Substitutions in a minibinder against L-2-amino-thiazoline-4-carboxylic acid hydrolase

The starting design was a 64-residue minibinder that laid two helices across a helical face of L-2-amino-thiazoline-4-carboxylic acid hydrolase. Every structure and binding outcome here was predicted computationally rather than measured.

Target sequence: MEITKEQMNLVQAQMQGIGLVTAYHNRFGDDALQVSKSYFSQAGKMLGQNHESSLNIVGSDANAVAAAINAFITQAAGTPGACKVEGDKVVCDNEGFCPVMEAVKMVNAPWDKIDLNYAWPMFEGIETAINPNAKMEVPESRHRGDKRCCHVFIVPK

Starting design: MTLKEYLRGFFAAFVRMIVTMSENSGMDPESKEKLLSQVKSMMKDFLKENGIDLDVDEIFSDAL

Folding the sequences together gives this model.
Amino acid sequence: MEITKEQMNLVQAQMQGIGLVTAYHNRFGDDALQVSKSYFSQAGKMLGQNHESSLNIVGSDANAVAAAINAFITQAAGTPGACKVEGDKVVCDNEGFCPVMEAVKMVNAPWDKIDLNYAWPMFEGIETAINPNAKMEVPESRHRGDKRCCHVFIVPK
Amino acid sequence: MTLKEYLRGFFAAFVRMIVTMSENSGMDPESKEKLLSQVKSMMKDFLKENGIDLDVDEIFSDAL
Repeated sequence: MEITKEQMNLVQAQMQGIGLVTAYHNRFGDDALQVSKSYFSQAGKMLGQNHESSLNIVGSDANAVAAAINAFITQAAGTPGACKVEGDKVVCDNEGFCPVMEAVKMVNAPWDKIDLNYAWPMFEGIETAINPNAKMEVPESRHRGDKRCCHVFIVPK
Repeated sequence: MTLKEYLRGFFAAFVRMIVTMSENSGMDPESKEKLLSQVKSMMKDFLKENGIDLDVDEIFSDAL
């Protein structure tokens, strides 16, 4: 997989945070992961609020959530967000570049713990900023050995 | 390294990540300044809520 200079910059930005979460976990145990999870949930909510205001996102339905998540993907991965709205769901597939995945590999971090306590809380925070009752499921994940990652945001009316 | 020093580094790394994302997306200076102000406010609230005795201004100084 070829990674552009811009993509590598995004990977390197993730490496510092992921490396510190990993070292923090190794030294202080599982309670450290709960602090990480709580923080990145709040960080995601702040990012979602920022996208809501800067993009003038209106409403709290699946279209509004998709707009916020796609904006975040564009900033974090440098690629167009391609999440699709399917009724009350937002479906986001990725089998290509992921800066978190690459940073996990470079740092040799526990990928499942990073997803659970770093990356996924951030996504959940973003959708919660738009709709407080929205939830996220991850039916496919590359850390579980699946071919791709699939995130599904469930957005009640 | 103490837990406090470690956490200070952790939060500084988050600020650097936000800066990198904003610059890589070509965010204008006013929007970047607003985003960083929002990060600072969220971080202050988080530190207070969790009883973490760190100075956000020092964290930002380390990061920027």

The binder's first helix ran from the target's Y24 and F28 toward L10 and Q75, setting F10, F11 and F14 against the target's aromatic Y39. Its second helix followed the target from S38 to S53. This design was the first reference, the best so far, on which each round was built and against which it was judged.

Round 1 combined Y6F and F14Y. The binder's Y6 had touched the target's L20, A23 and Y24 and hydrogen-bonded to nearby backbone, while F14 lay against the target's Y39, F40 and A43. The variant ranked far worse and could not be placed reliably. One ring had lost a hydroxyl and the other gained one, and their effects could not be separated.

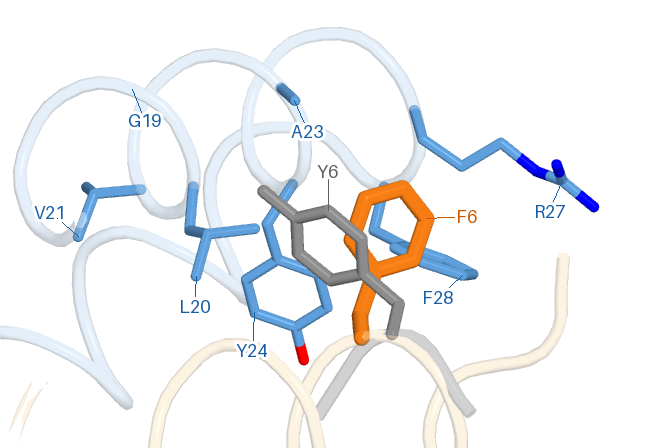
Y6F near the target's L20, A23 and Y24, with the old side chain gray, the new one orange and target residues blue. Dashes in these pictures mark polar contacts in a single prediction; the text follows the consensus of the predictions, so the two can differ.

Round 2 paired S25N with F46I. The binder's S25 had only grazed the target's Q75, whereas F46 rested on the target's S38 and Y39. This pair ranked far worse, with no dependable binding arrangement. Losing the broad ring may have mattered, though S25N could also have contributed.

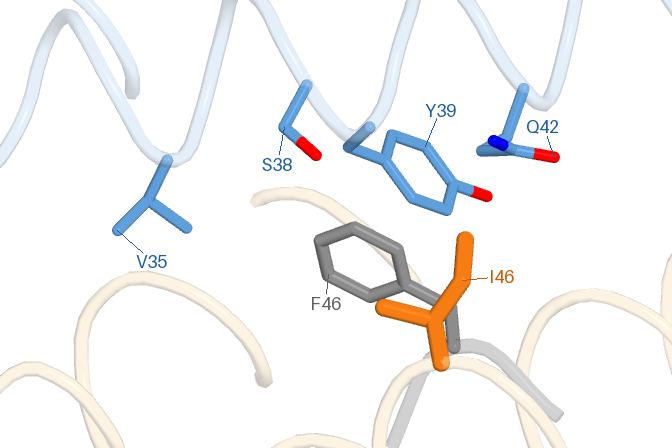
F46I laid onto the earlier design's pose, beside the target's V35, S38, Y39 and Q42.

In round 3, M21P replaced a methionine that reached the target's F72, Q75 and A76. It ranked far worse, and its position on the target was uncertain. Proline lacks a backbone amide hydrogen, so it probably disturbed the first helix while also removing a long hydrophobic contact.

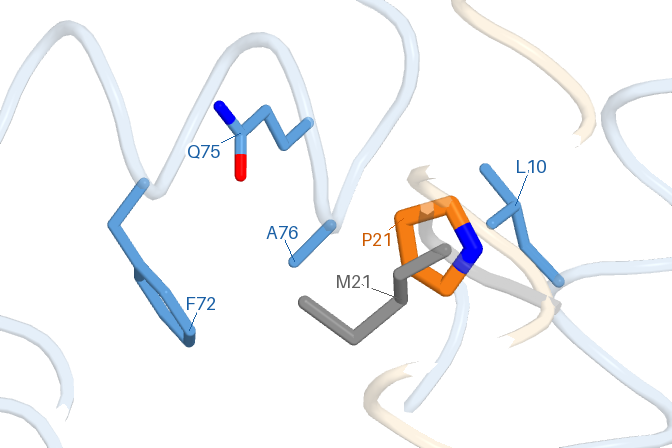
M21P with the target's L10, F72, Q75 and A76.

Round 4 tried M17H and L35F, at binder positions touching the target's A13 and N50 respectively. The result ranked far worse and had no convincing placement. Either a polar histidine or a bulkier phenylalanine could have fitted poorly.

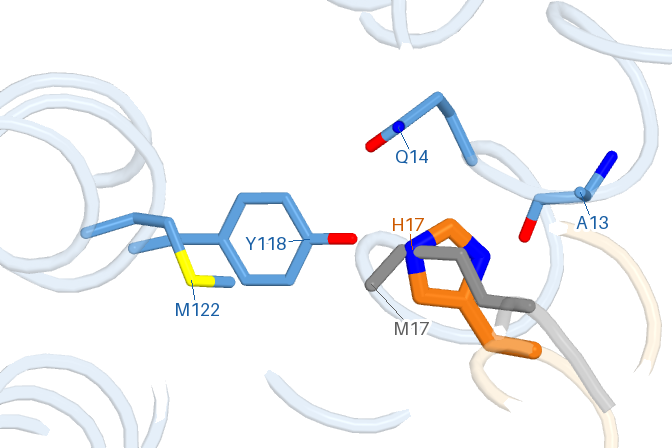
M17H near the target's A13, Q14, Y118 and M122.

F14A, in round 5, removed the ring that met the target's Y39, F40 and A43. On its own it ranked far worse, leaving the binding mode unresolved. A methyl group presumably could not fill this hydrophobic site.

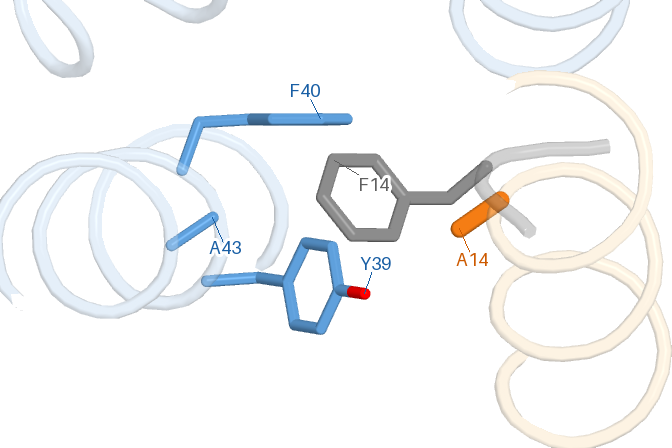
F14A facing the target's Y39, F40 and A43.

Round 6 introduced A13Y where the binder's alanine sat against the target's Q16. The design ranked far worse. Yet the tyrosine touched the target's Q16, G17, F40 and Y118 and hydrogen-bonded to Q14 and Y118. Meanwhile, the binder's M1, L3 and Y6 lost contacts with the target's R27, F28 and A23, suggesting that the large ring had shifted the helix.

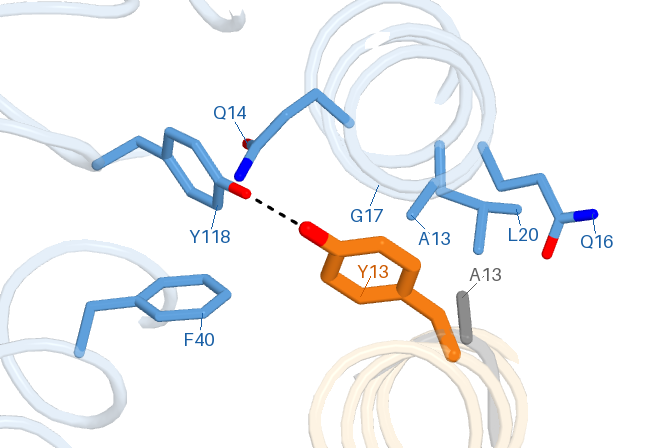
A13Y among the target's Q14, Q16, G17, F40 and Y118.

Round 7 brought together L3F and F14Y. The binder's L3 had leaned on the target's Y24 and F28, and F14 on Y39, F40 and A43. The combination ranked far worse and yielded no trustworthy complex. F14Y was shared with round 1, hinting that a hydroxyl was unwelcome there, but neither round isolated it.

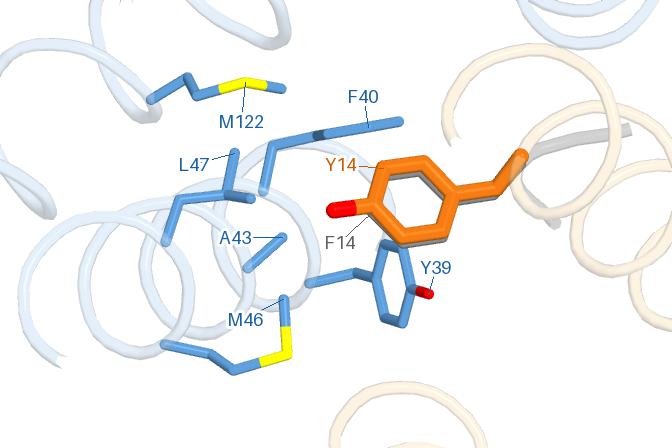
F14Y beside the target's Y39, F40, A43 and M46.

Round 8 made K34R and M42R. The binder's K34 had hydrogen-bonded to the target's S53, and M42 had nestled among the target's Y39, Q42, A43 and M46. The variant ranked far worse, without a settled placement. K34R preserved charge, so putting a charge in the methionine's largely nonpolar site was the likelier, though unproven, cause.

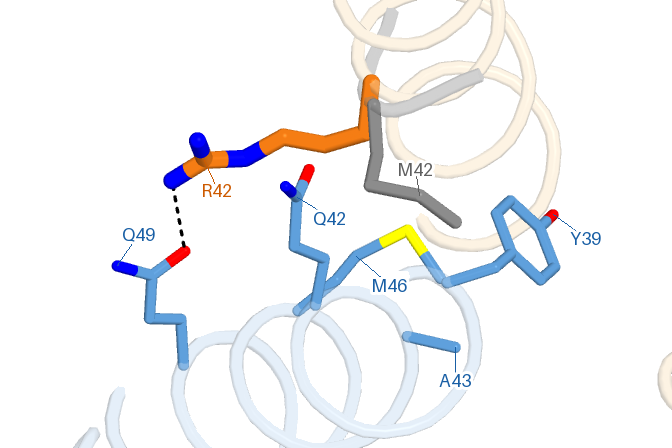
M42R with the target's Y39, Q42, A43 and M46.

Round 9 tested A13E at the alanine next to the target's Q16. It ranked far worse. The glutamate touched the target's Q16 and L20, but the binder's R16 lost its hydrogen bond to that glutamine. Taken with A13Y, this suggested little room for a larger side chain.

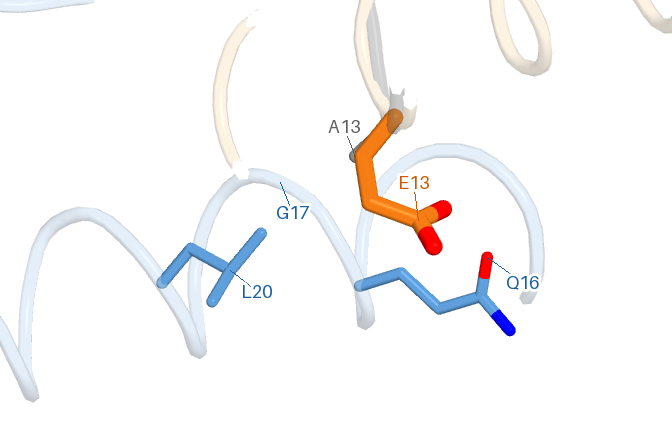
A13E next to the target's Q16, G17 and L20.

In round 10, M17L exchanged the methionine resting on the target's A13. This design ranked better and became the reference. Leucine kept that contact and added the target's Q14, while the binder's N24 traded contact with the target's L10 for a hydrogen bond to the backbone of E6. A compact, less flexible hydrophobic side chain probably fitted more snugly.

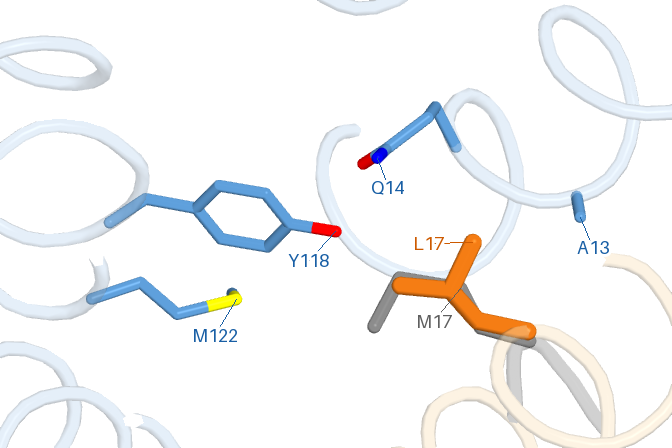
M17L alongside the target's A13, Q14, Y118 and M122.

Round 11 applied F14E to the ring seated against the target's Y39, F40 and A43. The change ranked far worse, and no reliable complex emerged. Burying a carboxylate among nonpolar groups is costly, which, together with F14A, pointed to a need for hydrophobic bulk.

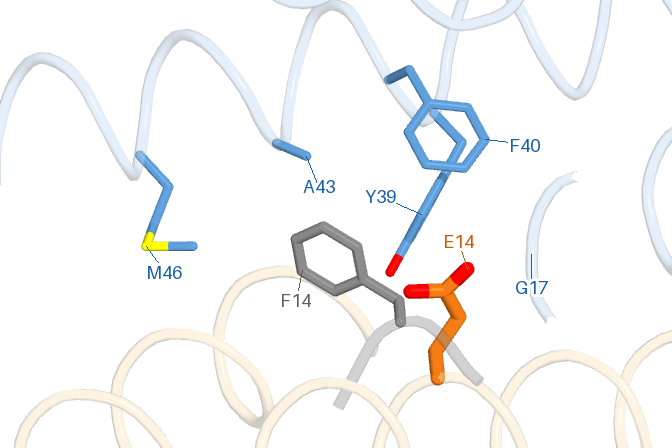
F14E near the target's Y39, F40, A43 and M46.

Round 12 joined M1L with M42I. The binder's M1 by then only brushed the target's R27, while M42 still met Y39, Q42, A43 and M46. Together they ranked far worse. The new L1 made a backbone hydrogen bond to the target's R27, and I42 kept the target's Q42 and M46 but lost Y39 and A43. The bond from the binder's K34 to the target's S53 also disappeared. Isoleucine's branching near the backbone may have limited its reach, although M1L was not ruled out.

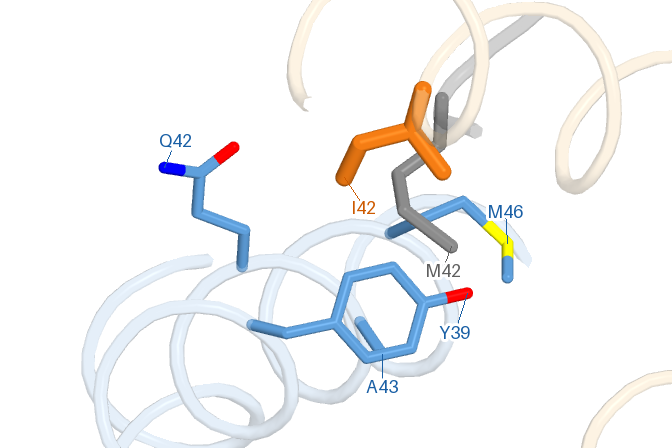
M42I among the target's Y39, Q42, A43 and M46.

Round 13 changed that same methionine, still touching the target's Y39, Q42, A43 and M46, by M42Q. The variant ranked better and took over as the reference. Glutamine stayed against the target's Y39 and M46 and added a hydrogen bond to Y39. Elsewhere, the binder's L7 moved from the target's Y24 to V35. Neutral like methionine and similar in reach, glutamine plausibly preserved the fit while supplying a polar partner for the tyrosine.

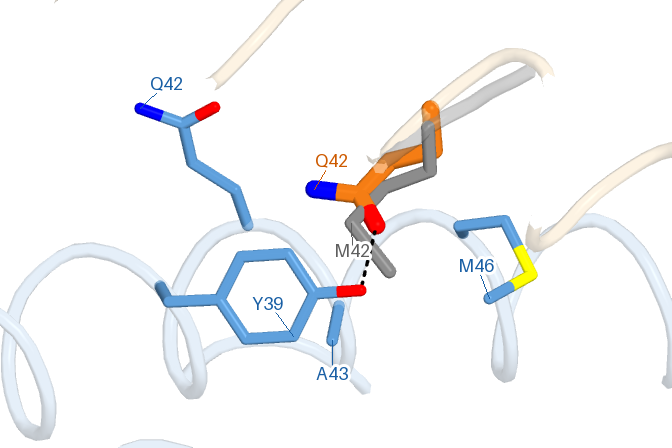
M42Q beside the target's Y39, Q42, A43 and M46.

Round 14 combined Y6F and G9E. In this reference, the binder's Y6 touched the target's L20, V21 and Y24 and hydrogen-bonded to the backbone of A32, while G9 scarcely reached L20. The pair ranked better, and both were carried forward. F6 retained the ring contacts and lay against the target's A32 without the bond, and E9 rested on the target's L20. Glutamate may also have steadied the helix relative to glycine, but neither substitution could be credited alone. The tolerance of F6 here added to the suspicion of F14Y in round 1.

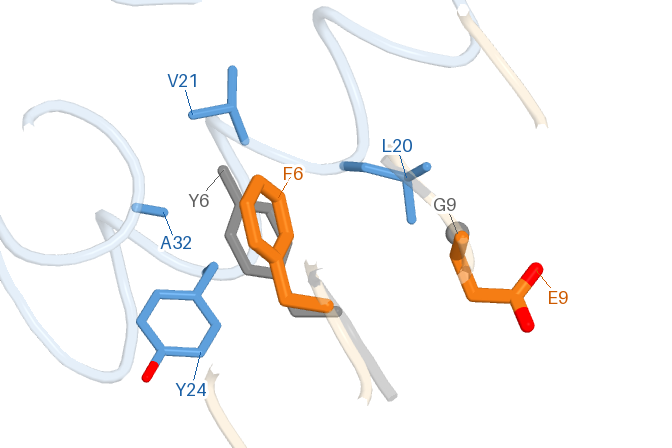
Y6F and G9E with the target's L20, V21, Y24 and A32.

Round 15 placed S22Y at a binder position with no consistent target contact. It ranked far worse. The tyrosine touched the target's L47 and H51 and hydrogen-bonded to H51, but the binder's F6 lost the target's V21 and A32, and L3 swapped D31 for F28. Accommodating the ring may have displaced the far end of the helix.

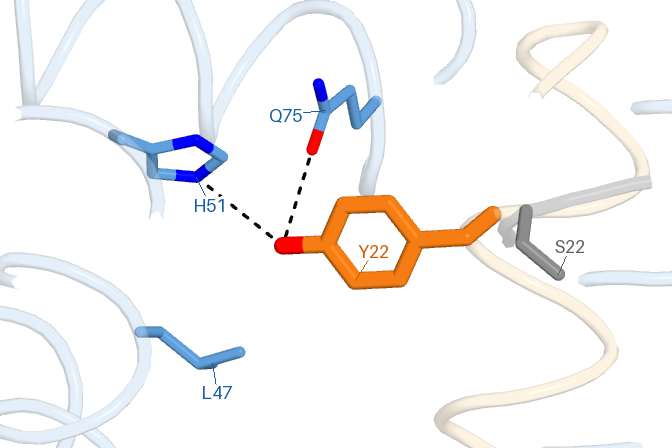
S22Y near the target's L47, H51 and Q75.

In round 16, Q38K replaced a glutamine that touched the target's M46 and N50 and hydrogen-bonded to N50. The design ranked worse. Lysine kept all of these interactions, so the local contacts did not explain the drop. Among the losses elsewhere was the bond from the binder's K34 to the target's S53, perhaps because lysines one turn apart repelled each other.

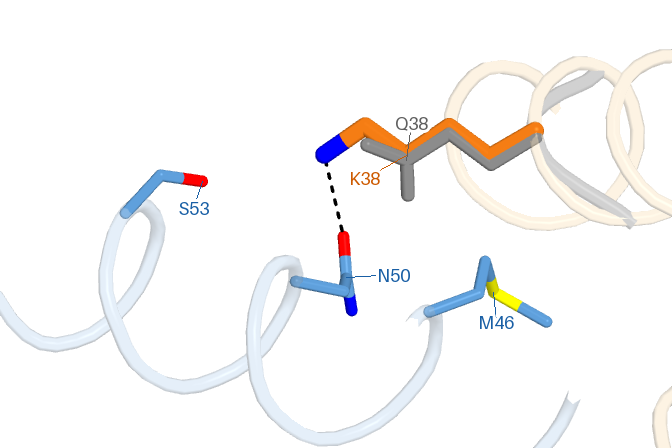
Q38K by the target's M46, N50 and S53.

Round 17 made L17S, at the leucine lying against the target's A13 and Q14. This ranked far worse, with no credible placement. Small, polar serine probably lacked the nonpolar surface that methionine and leucine had provided.

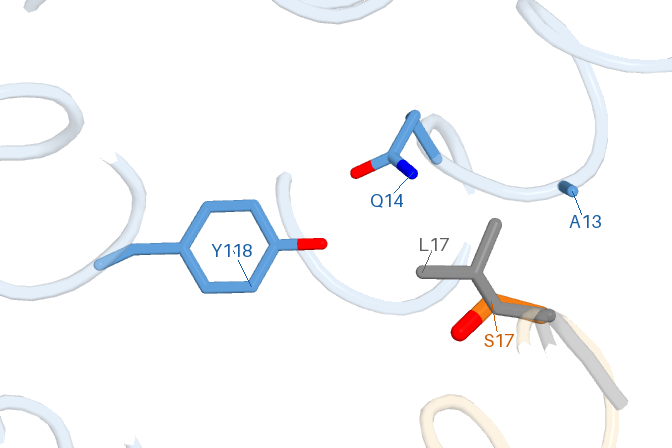
L17S facing the target's A13, Q14 and Y118.

The best design overall was that of round 14, carrying Y6F, G9E, M17L and M42Q. It ranked far better than the start, and its predicted interface was confident.

Final design: MTLKEFLREFFAAFVRLIVTMSENSGMDPESKEKLLSQVKSQMKDFLKENGIDLDVDEIFSDAL

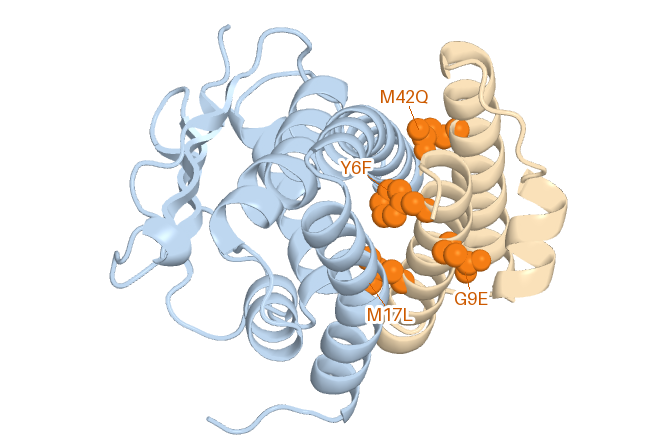
The whole final complex, with the target pale blue, the binder pale orange and side chains that differ from the start as orange spheres.

The predictions favored a hydrophobic first helix, with phenylalanine at binder position 14 against the target's Y39, F40 and A43, a small alanine at 13, leucine at 17 against the target's A13 and Q14, and methionine kept at 21. The binder's F6 and E9 were favored as a pair around the target's L20. F10 and F11 also carried contacts but were never varied.

On the second helix, the predictions favored neutral glutamines at binder positions 38 and 42, hydrogen-bonding to the target's N50 and Y39 respectively. The binder's K34 and F46 remained in the interface, though they were only tested in pairs. The changes to avoid were shrinking or charging binder position 14, enlarging 13, and placing serine at 17, proline at 21, tyrosine at 22 or lysine at 38. Extra contacts from a larger side chain did not by themselves improve predicted binding.